The surface to be covered here belongs to the target, the Oplophorus-luciferin 2-monooxygenase non-catalytic subunit from Penaeus vannamei. It sets a mixed chemical problem. Exposed strands offer nonpolar and aromatic side chains (Y40, L42, F63, F65), while charged residues (R7, R39, D67, D84, E86) sit close by. A binder must cover the greasy patches without leaving charges unanswered.

Target sequence: MCVWVARAREPTGAVSVEPGVDALLGQTQRIFSDLPHLRYLLLSSNRLSEIPAGAIEFSGNGFLFLDQNNISKIAVGAITGLGDGEVQLNENSLTVLEEDVFGAFLSAGATLEIDDNPLGCGCEIAWLVTNSAYMSLISPGASCYDGELLANLDPTIYEDFC

The starting binder is an 80-residue minibinder.

Starting design: MLAALRARLSASKGPIMVFALLDGSVLVVPINEDDEDITEEEFERRVREAARQSGIELTEEELRRIVSEALRALRRERRR

Predicted starting complex, target first:
Amino acid sequence: MCVWVARAREPTGAVSVEPGVDALLGQTQRIFSDLPHLRYLLLSSNRLSEIPAGAIEFSGNGFLFLDQNNISKIAVGAITGLGDGEVQLNENSLTVLEEDVFGAFLSAGATLEIDDNPLGCGCEIAWLVTNSAYMSLISPGASCYDGELLANLDPTIYEDFC
Amino acid sequence: MLAALRARLSASKGPIMVFALLDGSVLVVPINEDDEDITEEEFERRVREAARQSGIELTEEELRRIVSEALRALRRERRR
Repeated sequence: MCVWVARAREPTGAVSVEPGVDALLGQTQRIFSDLPHLRYLLLSSNRLSEIPAGAIEFSGNGFLFLDQNNISKIAVGAITGLGDGEVQLNENSLTVLEEDVFGAFLSAGATLEIDDNPLGCGCEIAWLVTNSAYMSLISPGASCYDGELLANLDPTIYEDFC
Repeated sequence: MLAALRARLSASKGPIMVFALLDGSVLVVPINEDDEDITEEEFERRVREAARQSGIELTEEELRRIVSEALRALRRERRR
């Protein structure tokens, strides 16, 4: 069942949808938690802007597709239980990869696809760039907002100046 | 309504692939251990049946995107 579809008029009223998928991820709904058989969750091509705490829980070996949204914020604890699975965030609006969020994914061994996000690559990304194990789990097309590939960043500069 | 969706998600006996669509509809597709070798045509039939059972109308474009993404996801797990 649809969560909500705004209807301008019938029959030709194409509808600007309220964030229906956002409602499924809301803290009081928790639809995607405590599901031991959930292996793949495909939320691609929606209008998500934030993923709130507790929104998505896998029980290990999870594959989460959030590509082609407008995500600019993922809360600490928003996505748990991926294990060594994968989270895809290509084509979103992320500007900062917070260590307490993304480091949790990488430390568990999950791969992270983050191509086409306007990432800031100052000292705030040092935790990632200086960690070769984590970098091996990052999509090779991941880039800074200016187009520089994360893979091309020199970790010694971060070690020396951050 | 959300209780019914939650019941569908929780009732699965084996692995599931779940799609959330732009209109807020949720499509639940059961998957099998050997689906990494499933043909595009066979998986498409499974998606159409899942949509029919849930009363979800898919455009042909949505269907093709769903099947393409699903097969990519299933084959990605194989590489591990």

Its first strand, around I16 to A20, pairs backbone to backbone with target residues H37 to L42. Its first helix places L5 and L9 near target I31, F32 and L35, with R6 bonded to D34. Its third helix lies over target Y40, F63 and F65. Every structure and every outcome below is computed, and no experiment stands behind any of them.

## Mutant 1: positions 74 and 80

The swaps are L to F at position 74 and R to V at position 80, both near the binder's C-terminal end. Once they are introduced, the binder becomes a weaker binder, by prediction. L74 rests against target Y40, but F74 only grazes it. R80 lies along target F63, and V80 reaches nothing steadily. The shorter V80 probably cannot span the gap, though the whole pose also shifts and the two swaps are not separated. The working design stays as it was.

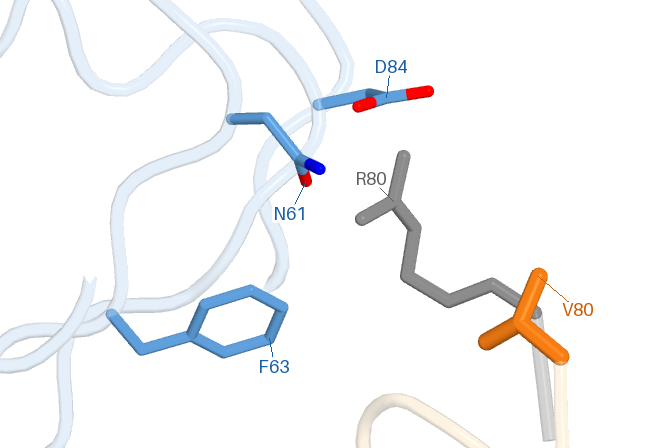
Close-up of R to V at position 80, with the old side chain gray, the new one orange and target residues N61, F63 and D84 blue. The close-ups each come from a single predicted structure, whose polar contacts are dashed; only those that persist from model to model count as bonds in the text.

## Mutant 2: positions 64 and 70

R to E at position 64 and A to G at position 70, both on helix 3: binding is predicted to improve over the working design. Neither swap explains this directly. Position 64 has no steady target contact before or after, and position 70 stays in light contact with target L42. The visible gain is elsewhere, where the binder's R76 now lies against target F65. Both swaps are carried forward.

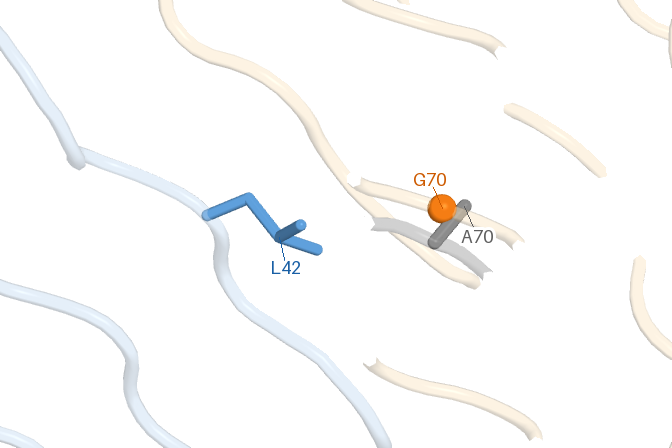
Close-up of A to G at position 70, with target residue L42.

## Mutant 3: positions 33, 69, 70 and 73

Four swaps come together: E to D at position 33, E to Y at position 69, G to N at position 70 and A to L at position 73. After them, the predicted affinity for the target is far lower. Y69 does gain contact with target V3 and L42, but L73 keeps F65 and loses Y40. R76 loses both its contact with F65 and its salt bridge with target E113. The added bulk at 69 and 73 may crowd this helix, but the group cannot say which swap matters. The working design is unchanged.

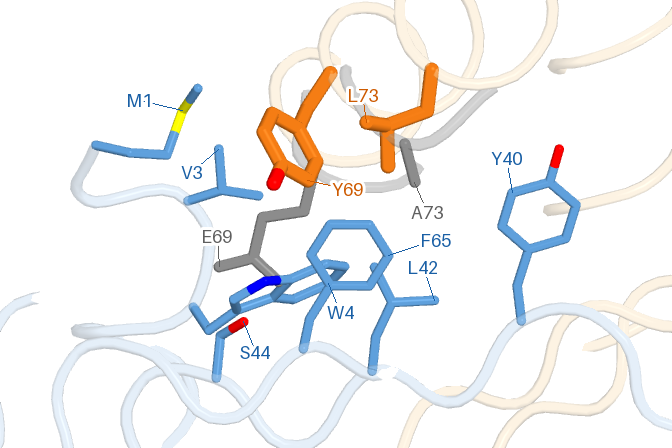
Close-up of E to Y at position 69 and A to L at position 73, with target residues M1, V3, W4, Y40, L42, S44 and F65.

## Mutant 4: positions 77 and 80

The swaps are E to V at position 77 and R to F at position 80. Once they are introduced, the binder is predicted to become neither clearly tighter nor clearly weaker. E77 has a salt bridge with target R39, a hydrogen bond to Y40 and contact with F63, and V77 keeps none of these. F80, however, settles against target L137, I138 and P140. That new nonpolar contact may offset the lost polar ones. The working design keeps E77 and R80.

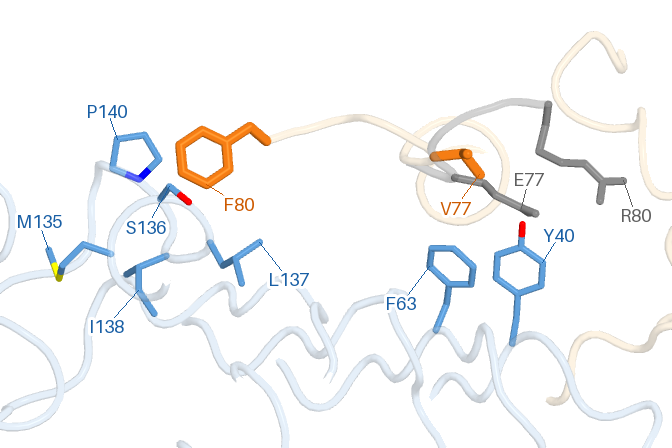
Close-up of R to F at position 80 and E to V at position 77, the old binder laid onto the new pose, with target residues Y40, F63, M135, S136, L137, I138 and P140.

## Mutant 5: positions 1, 13, 22 and 36

M to S at position 1, K to E at position 13, L to P at position 22 and E to L at position 36: binding is predicted to improve over the working design. S1 touches nothing steadily, as before, and E13 stays lightly near target H37. L22 lies against target N46 and R47, while P22 only brushes S45 and N46. L36 gains a light touch on Y40, and E77 now rests against Y40 too. Leucine may have been a poor match for polar N46 and R47, but the credit belongs to the group. All four swaps are carried forward.

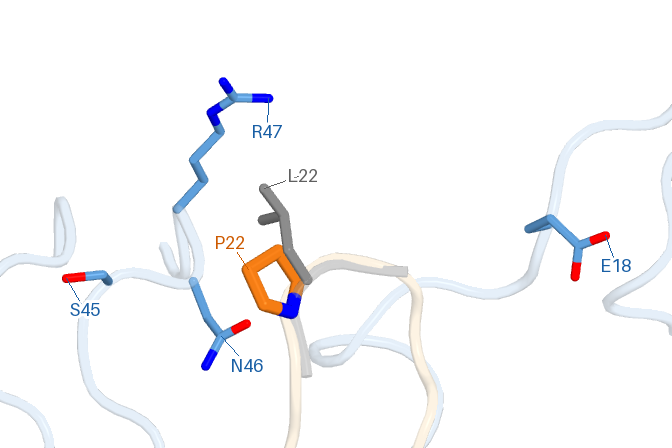
Close-up of L to P at position 22, with target residues E18, S45, N46 and R47.

## Mutant 6: positions 23 and 69

The swaps are D to S at position 23, in a loop, and E to D at position 69, on helix 3. After them, the predicted affinity for the target is about the same. D23 is loosely near target E18 and P19, and S23 is loosely near W4 instead. D69 keeps the light contact that E69 has with L42 and S44. With only faint contacts at stake and the charge at 69 preserved, there is probably little to win or lose. The working design stays.

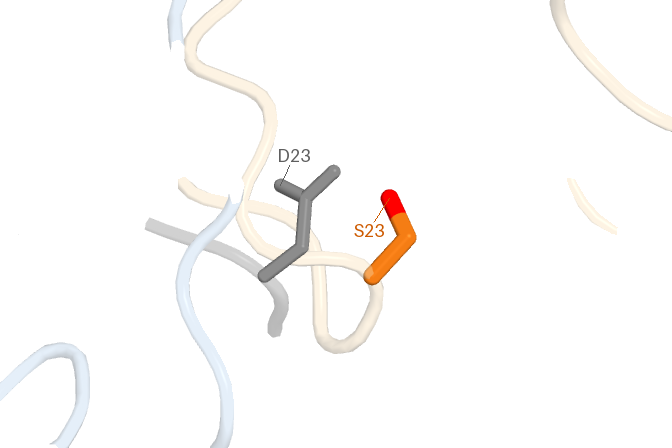
Close-up of D to S at position 23, where no target residue is close enough to be drawn.

## Mutant 7: positions 17, 31, 65 and 69

Four swaps are made: M to L at position 17, I to L at position 31, R to K at position 65 and E to A at position 69. Once they are introduced, the binder becomes a far weaker binder, by prediction. Yet L17 still covers target Y40 and L42, and L31 still covers Y40. The losses are small: K65 gives up a light touch on S44 and S45, and A69 gives up one on S44. These contacts do not account for so large a drop. The working design is unchanged.

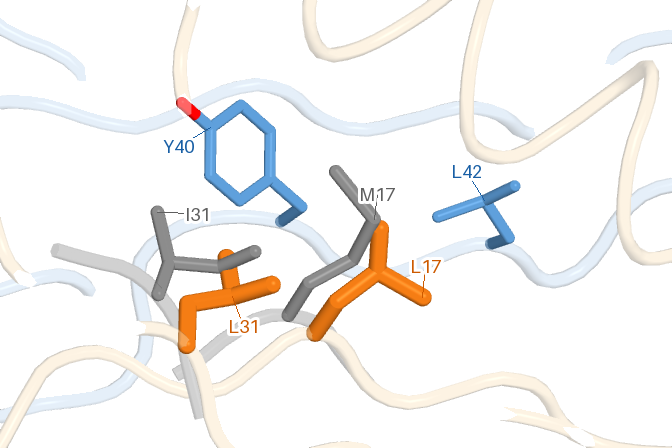
Close-up of M to L at position 17 and I to L at position 31, with target residues Y40 and L42.

## Mutant 8: positions 70 and 76

G to R at position 70 and R to S at position 76, both on helix 3: binding is predicted to deteriorate versus the working design. R76 forms salt bridges with target E86 and E113, while S76 keeps only a hydrogen bond to E86. R70 finds no steady contact. There are gains at the other end, including R8 against target W4, but P15 loses R39. A large, charged R70 without a partner may be part of the cost, though the pair is not separated. The working design keeps G70 and R76.

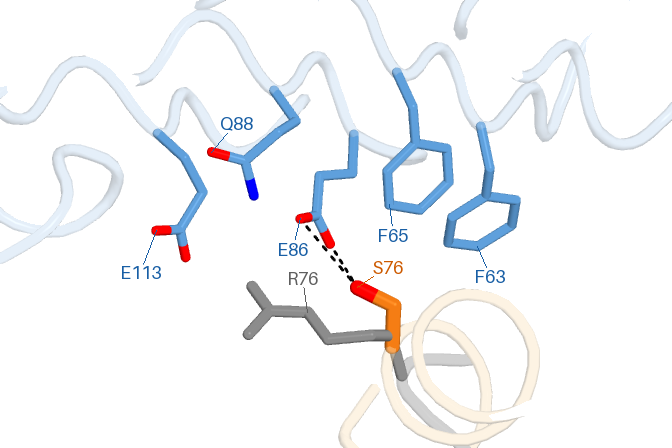
Close-up of R to S at position 76, with target residues F63, F65, E86, Q88 and E113.

## Mutant 9: positions 21, 22, 72 and 76

The swaps are L to Y at position 21, P to A at position 22, R to K at position 72 and R to N at position 76. After them, the predicted affinity for the target is lower. R72 lies against target F65 and forms a salt bridge with D67, and K72 does neither. N76 loses the salt bridges with E86 and E113. In return, the backbone of A22 bonds to N46, and R80 bonds to the backbone of G85. The pose shifts as well, so the contacts do not show which swap is to blame. The working design stays.

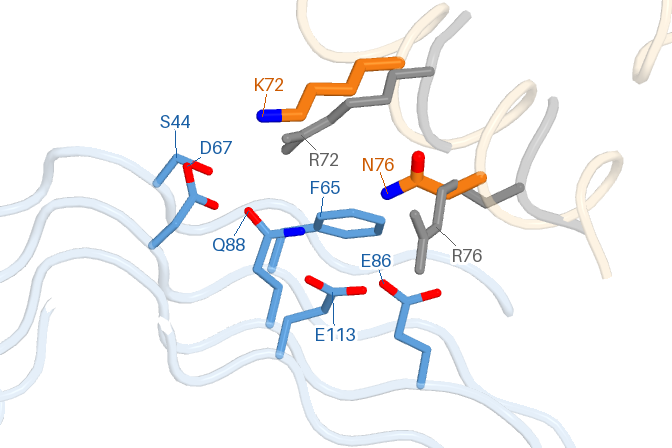
Close-up of R to N at position 76 and R to K at position 72, with target residues S44, F65, D67, E86, Q88 and E113.

## Mutant 10: positions 76 and 77

The swaps are R to A at position 76 and E to D at position 77. Once they are introduced, the binder becomes a tighter binder, by prediction. R76 gives up its salt bridges with target E86 and E113, and A76 rests against F63 instead. D77 loses the salt bridge with R39 but keeps the hydrogen bond to Y40 and the contact with Y40 and F63. A small, nonpolar A76 may simply suit aromatic F63 better, though D77 arrives with it. Both swaps are carried forward.

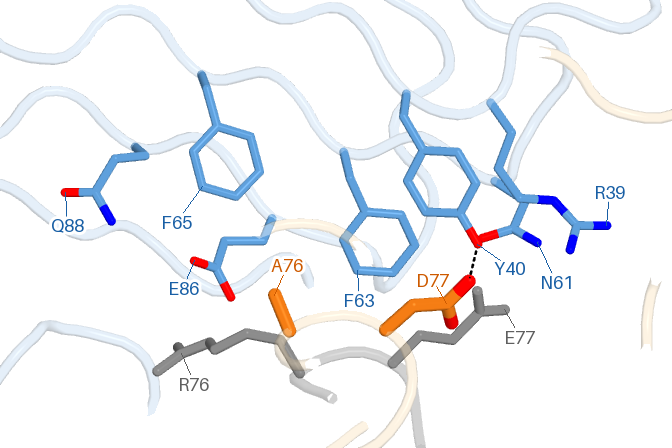
Close-up of E to D at position 77 and R to A at position 76, with target residues R39, Y40, N61, F63, F65, E86 and Q88.

## Mutant 11: positions 12 and 72

S to R at position 12 and R to M at position 72: binding is predicted to hold steady versus the working design. The backbone of S12 bonds to target H37. R12 loses that bond, but the backbone of neighboring E13 takes it up, which may soften the loss. M72 only grazes F65 and, being uncharged, cannot keep the salt bridge with D67. The working design retains S12 and R72.

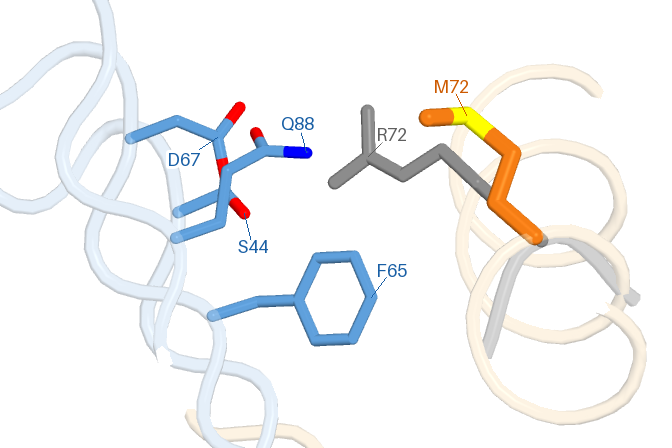
Close-up of R to M at position 72, with target residues S44, F65, D67 and Q88.

## Mutant 12: positions 22 and 23

The swaps are P to L at position 22 and D to I at position 23, side by side in a loop. After them, the predicted affinity for the target is far lower. P22 lightly meets target V15, while L22 lies against R7. D23 is lightly near R7, and I23 is lightly near R7 and E18. The pose shifts, and L2 gains contact with L24. Two greasy side chains beside charged residues are probably a poor match. The working design keeps P22 and D23.

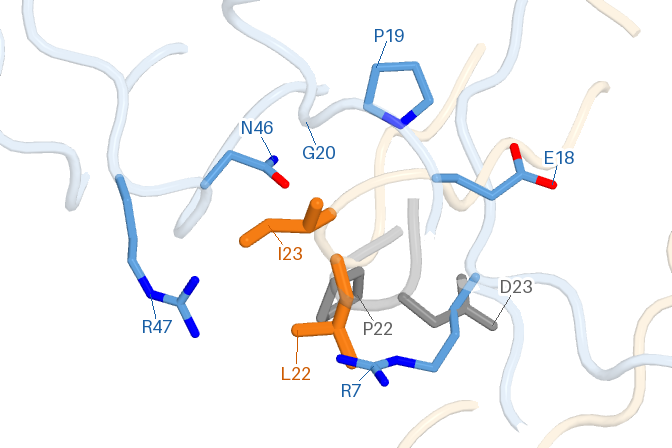
Close-up of D to I at position 23 and P to L at position 22, the old binder laid onto the new pose, with target residues R7, E18, P19, G20, N46 and R47.

## Mutant 13: positions 14 and 31

The swaps are G to R at position 14 and I to V at position 31, both in loops. Once they are introduced, the binder is predicted to become neither clearly tighter nor clearly weaker. R14 stays lightly near target H37, and V31 still covers Y40. Elsewhere, E69 gains contact with L42 and a hydrogen bond to S44, but it also comes close to D67. Repulsion between those two acids may cancel the gain. The working design is unchanged.

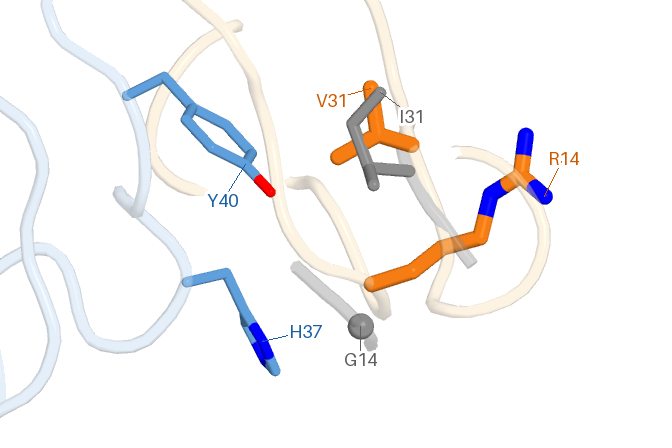
Close-up of I to V at position 31 and G to R at position 14, with target residues H37 and Y40.

## Mutant 14: positions 23 and 47

D to S at position 23 and V to I at position 47: binding is predicted to hold steady versus the working design. D23 has only a light touch on target R7, and S23 loses it. Position 47, on helix 2, has no steady target contact with either residue. With so little contact involved, a small effect is unsurprising. The working design stays.

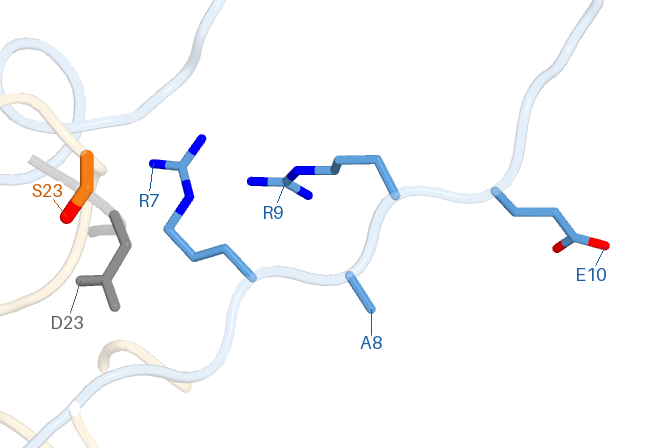
Close-up of D to S at position 23, with target residues R7, A8, R9 and E10.

## Mutant 15: positions 18, 20, 22 and 23

Four swaps come together: V to I at position 18, A to L at position 20, P to D at position 22 and D to T at position 23. After them, the predicted affinity for the target is lower. I18 keeps its strand pairing and adds contact with target F32. L20 reaches W4, V5 and L43, but the backbone pairing of A20 with L42 is gone. D22 and T23 make only light contacts, L9 loses F32, and the pose shifts. The bulk of L20 may disturb the pairing, though four swaps share the result. The working design keeps its strand.

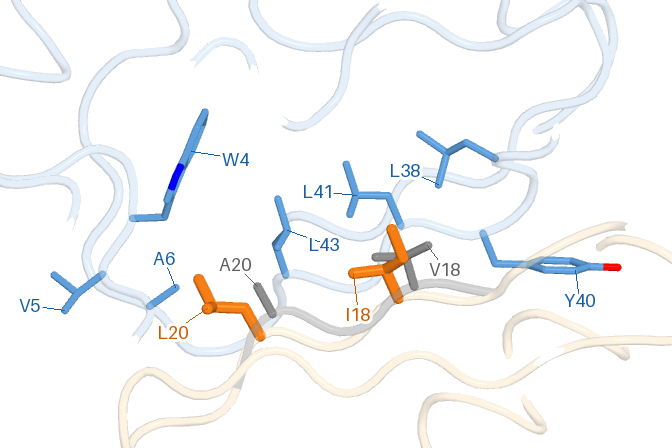
Close-up of V to I at position 18 and A to L at position 20, with target residues W4, V5, A6, L38, Y40, L41 and L43.

## Mutant 16: positions 23 and 69

The swaps are D to E at position 23 and E to Q at position 69. Once they are introduced, the binder is predicted to become neither clearly tighter nor clearly weaker. E23 drops the light touch on target R7. Q69 keeps the light contact with L42 and S44, which suggests that a charge at 69 matters little. The working design is unchanged.

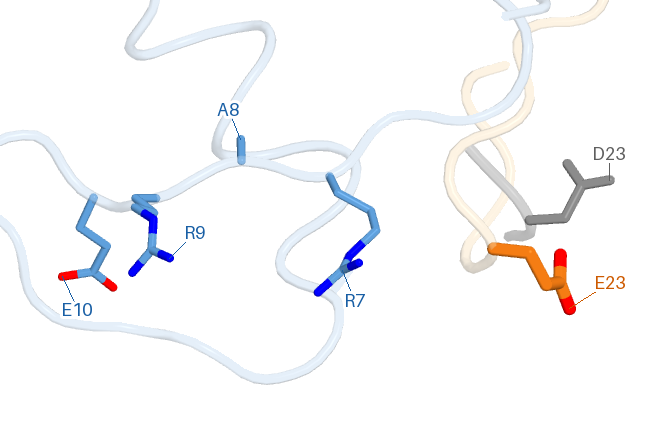
Close-up of D to E at position 23, with target residues R7, A8, R9 and E10.

## Mutant 17: positions 5 and 6

L to Q at position 5 and R to A at position 6, both on helix 1: binding is predicted to deteriorate versus the working design. L5 rests against target I31, and Q5 touches nothing steadily. R6 bonds to the backbone of I31 and S33 and lies against I31 and L35, while A6 only grazes L35. The pose shifts, and L9 loses F32 and L35. A6 is too short and nonpolar to replace the arginine's bonds, a likely part of the cost. The working design stays.

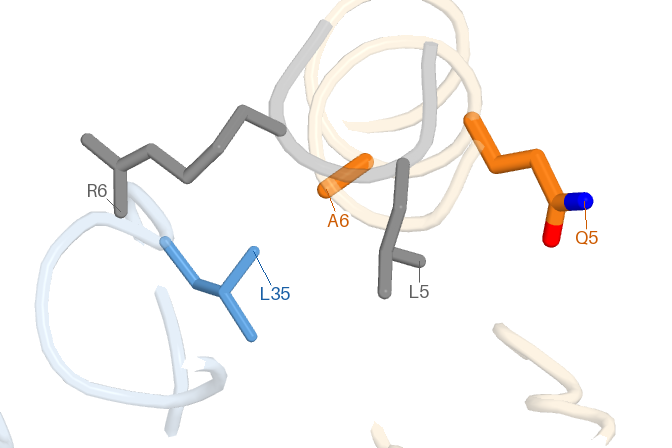
Close-up of R to A at position 6 and L to Q at position 5, the old binder laid onto the new pose, with target residue L35.

## The overall best

The best design is the one reached with A76 and D77, which also carries E64, G70, S1, E13, P22 and L36. It is predicted to bind far better than the start.

Final design: SLAALRARLSASEGPIMVFALPDGSVLVVPINEDDLDITEEEFERRVREAARQSGIELTEEELERIVSEGLRALRADRRR

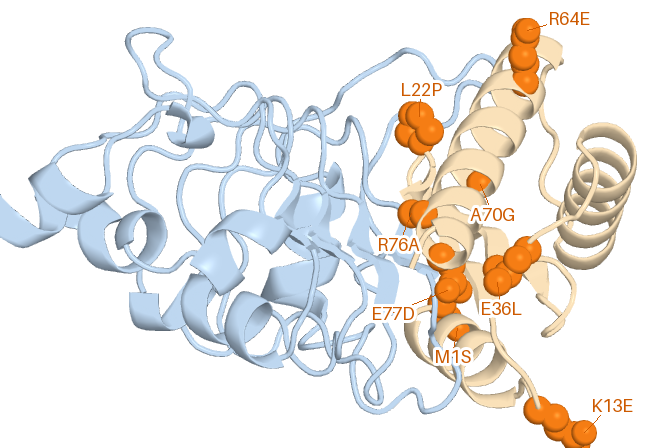
The whole final complex, target pale blue and binder pale orange, with the side chains that differ from the start as orange spheres.

## What this target wants from a binder

The predictions favor a binder strand, I16 to A20, paired with target H37 to L42. Its nonpolar side chains cover L38, Y40, L41 and L42. Position 20 seems best kept small, though leucine was tried there only within a group.

On helix 1, they favor nonpolar L5 and L9 against I31, F32 and L35, with R6 bonding to the backbone of I31 and S33. Losing L5 and R6 together is costly, and their shares are unknown.

Helix 3 should meet Y40, F63 and F65 with compact side chains: G70, A73 and A76. Larger or more polar replacements there appear only in weaker groups. D77 suits Y40 and F63, and R80 can also reach N61 and D84. Neither 77 nor 80 demands one exact residue, since V77 with F80 holds steady. The salt bridge from R72 to D67 also looks dispensable, at least when M72 comes with R12.

In the loop, P22 is favored, and greasy residues at 22 and 23 beside R7 and E18 are best avoided. Position 23 tolerates serine or glutamate, and position 69 tolerates aspartate or glutamine. Above all, a new contact is not a gain by itself: Y69, L20 and L22 all add contacts in mutants predicted to bind less well.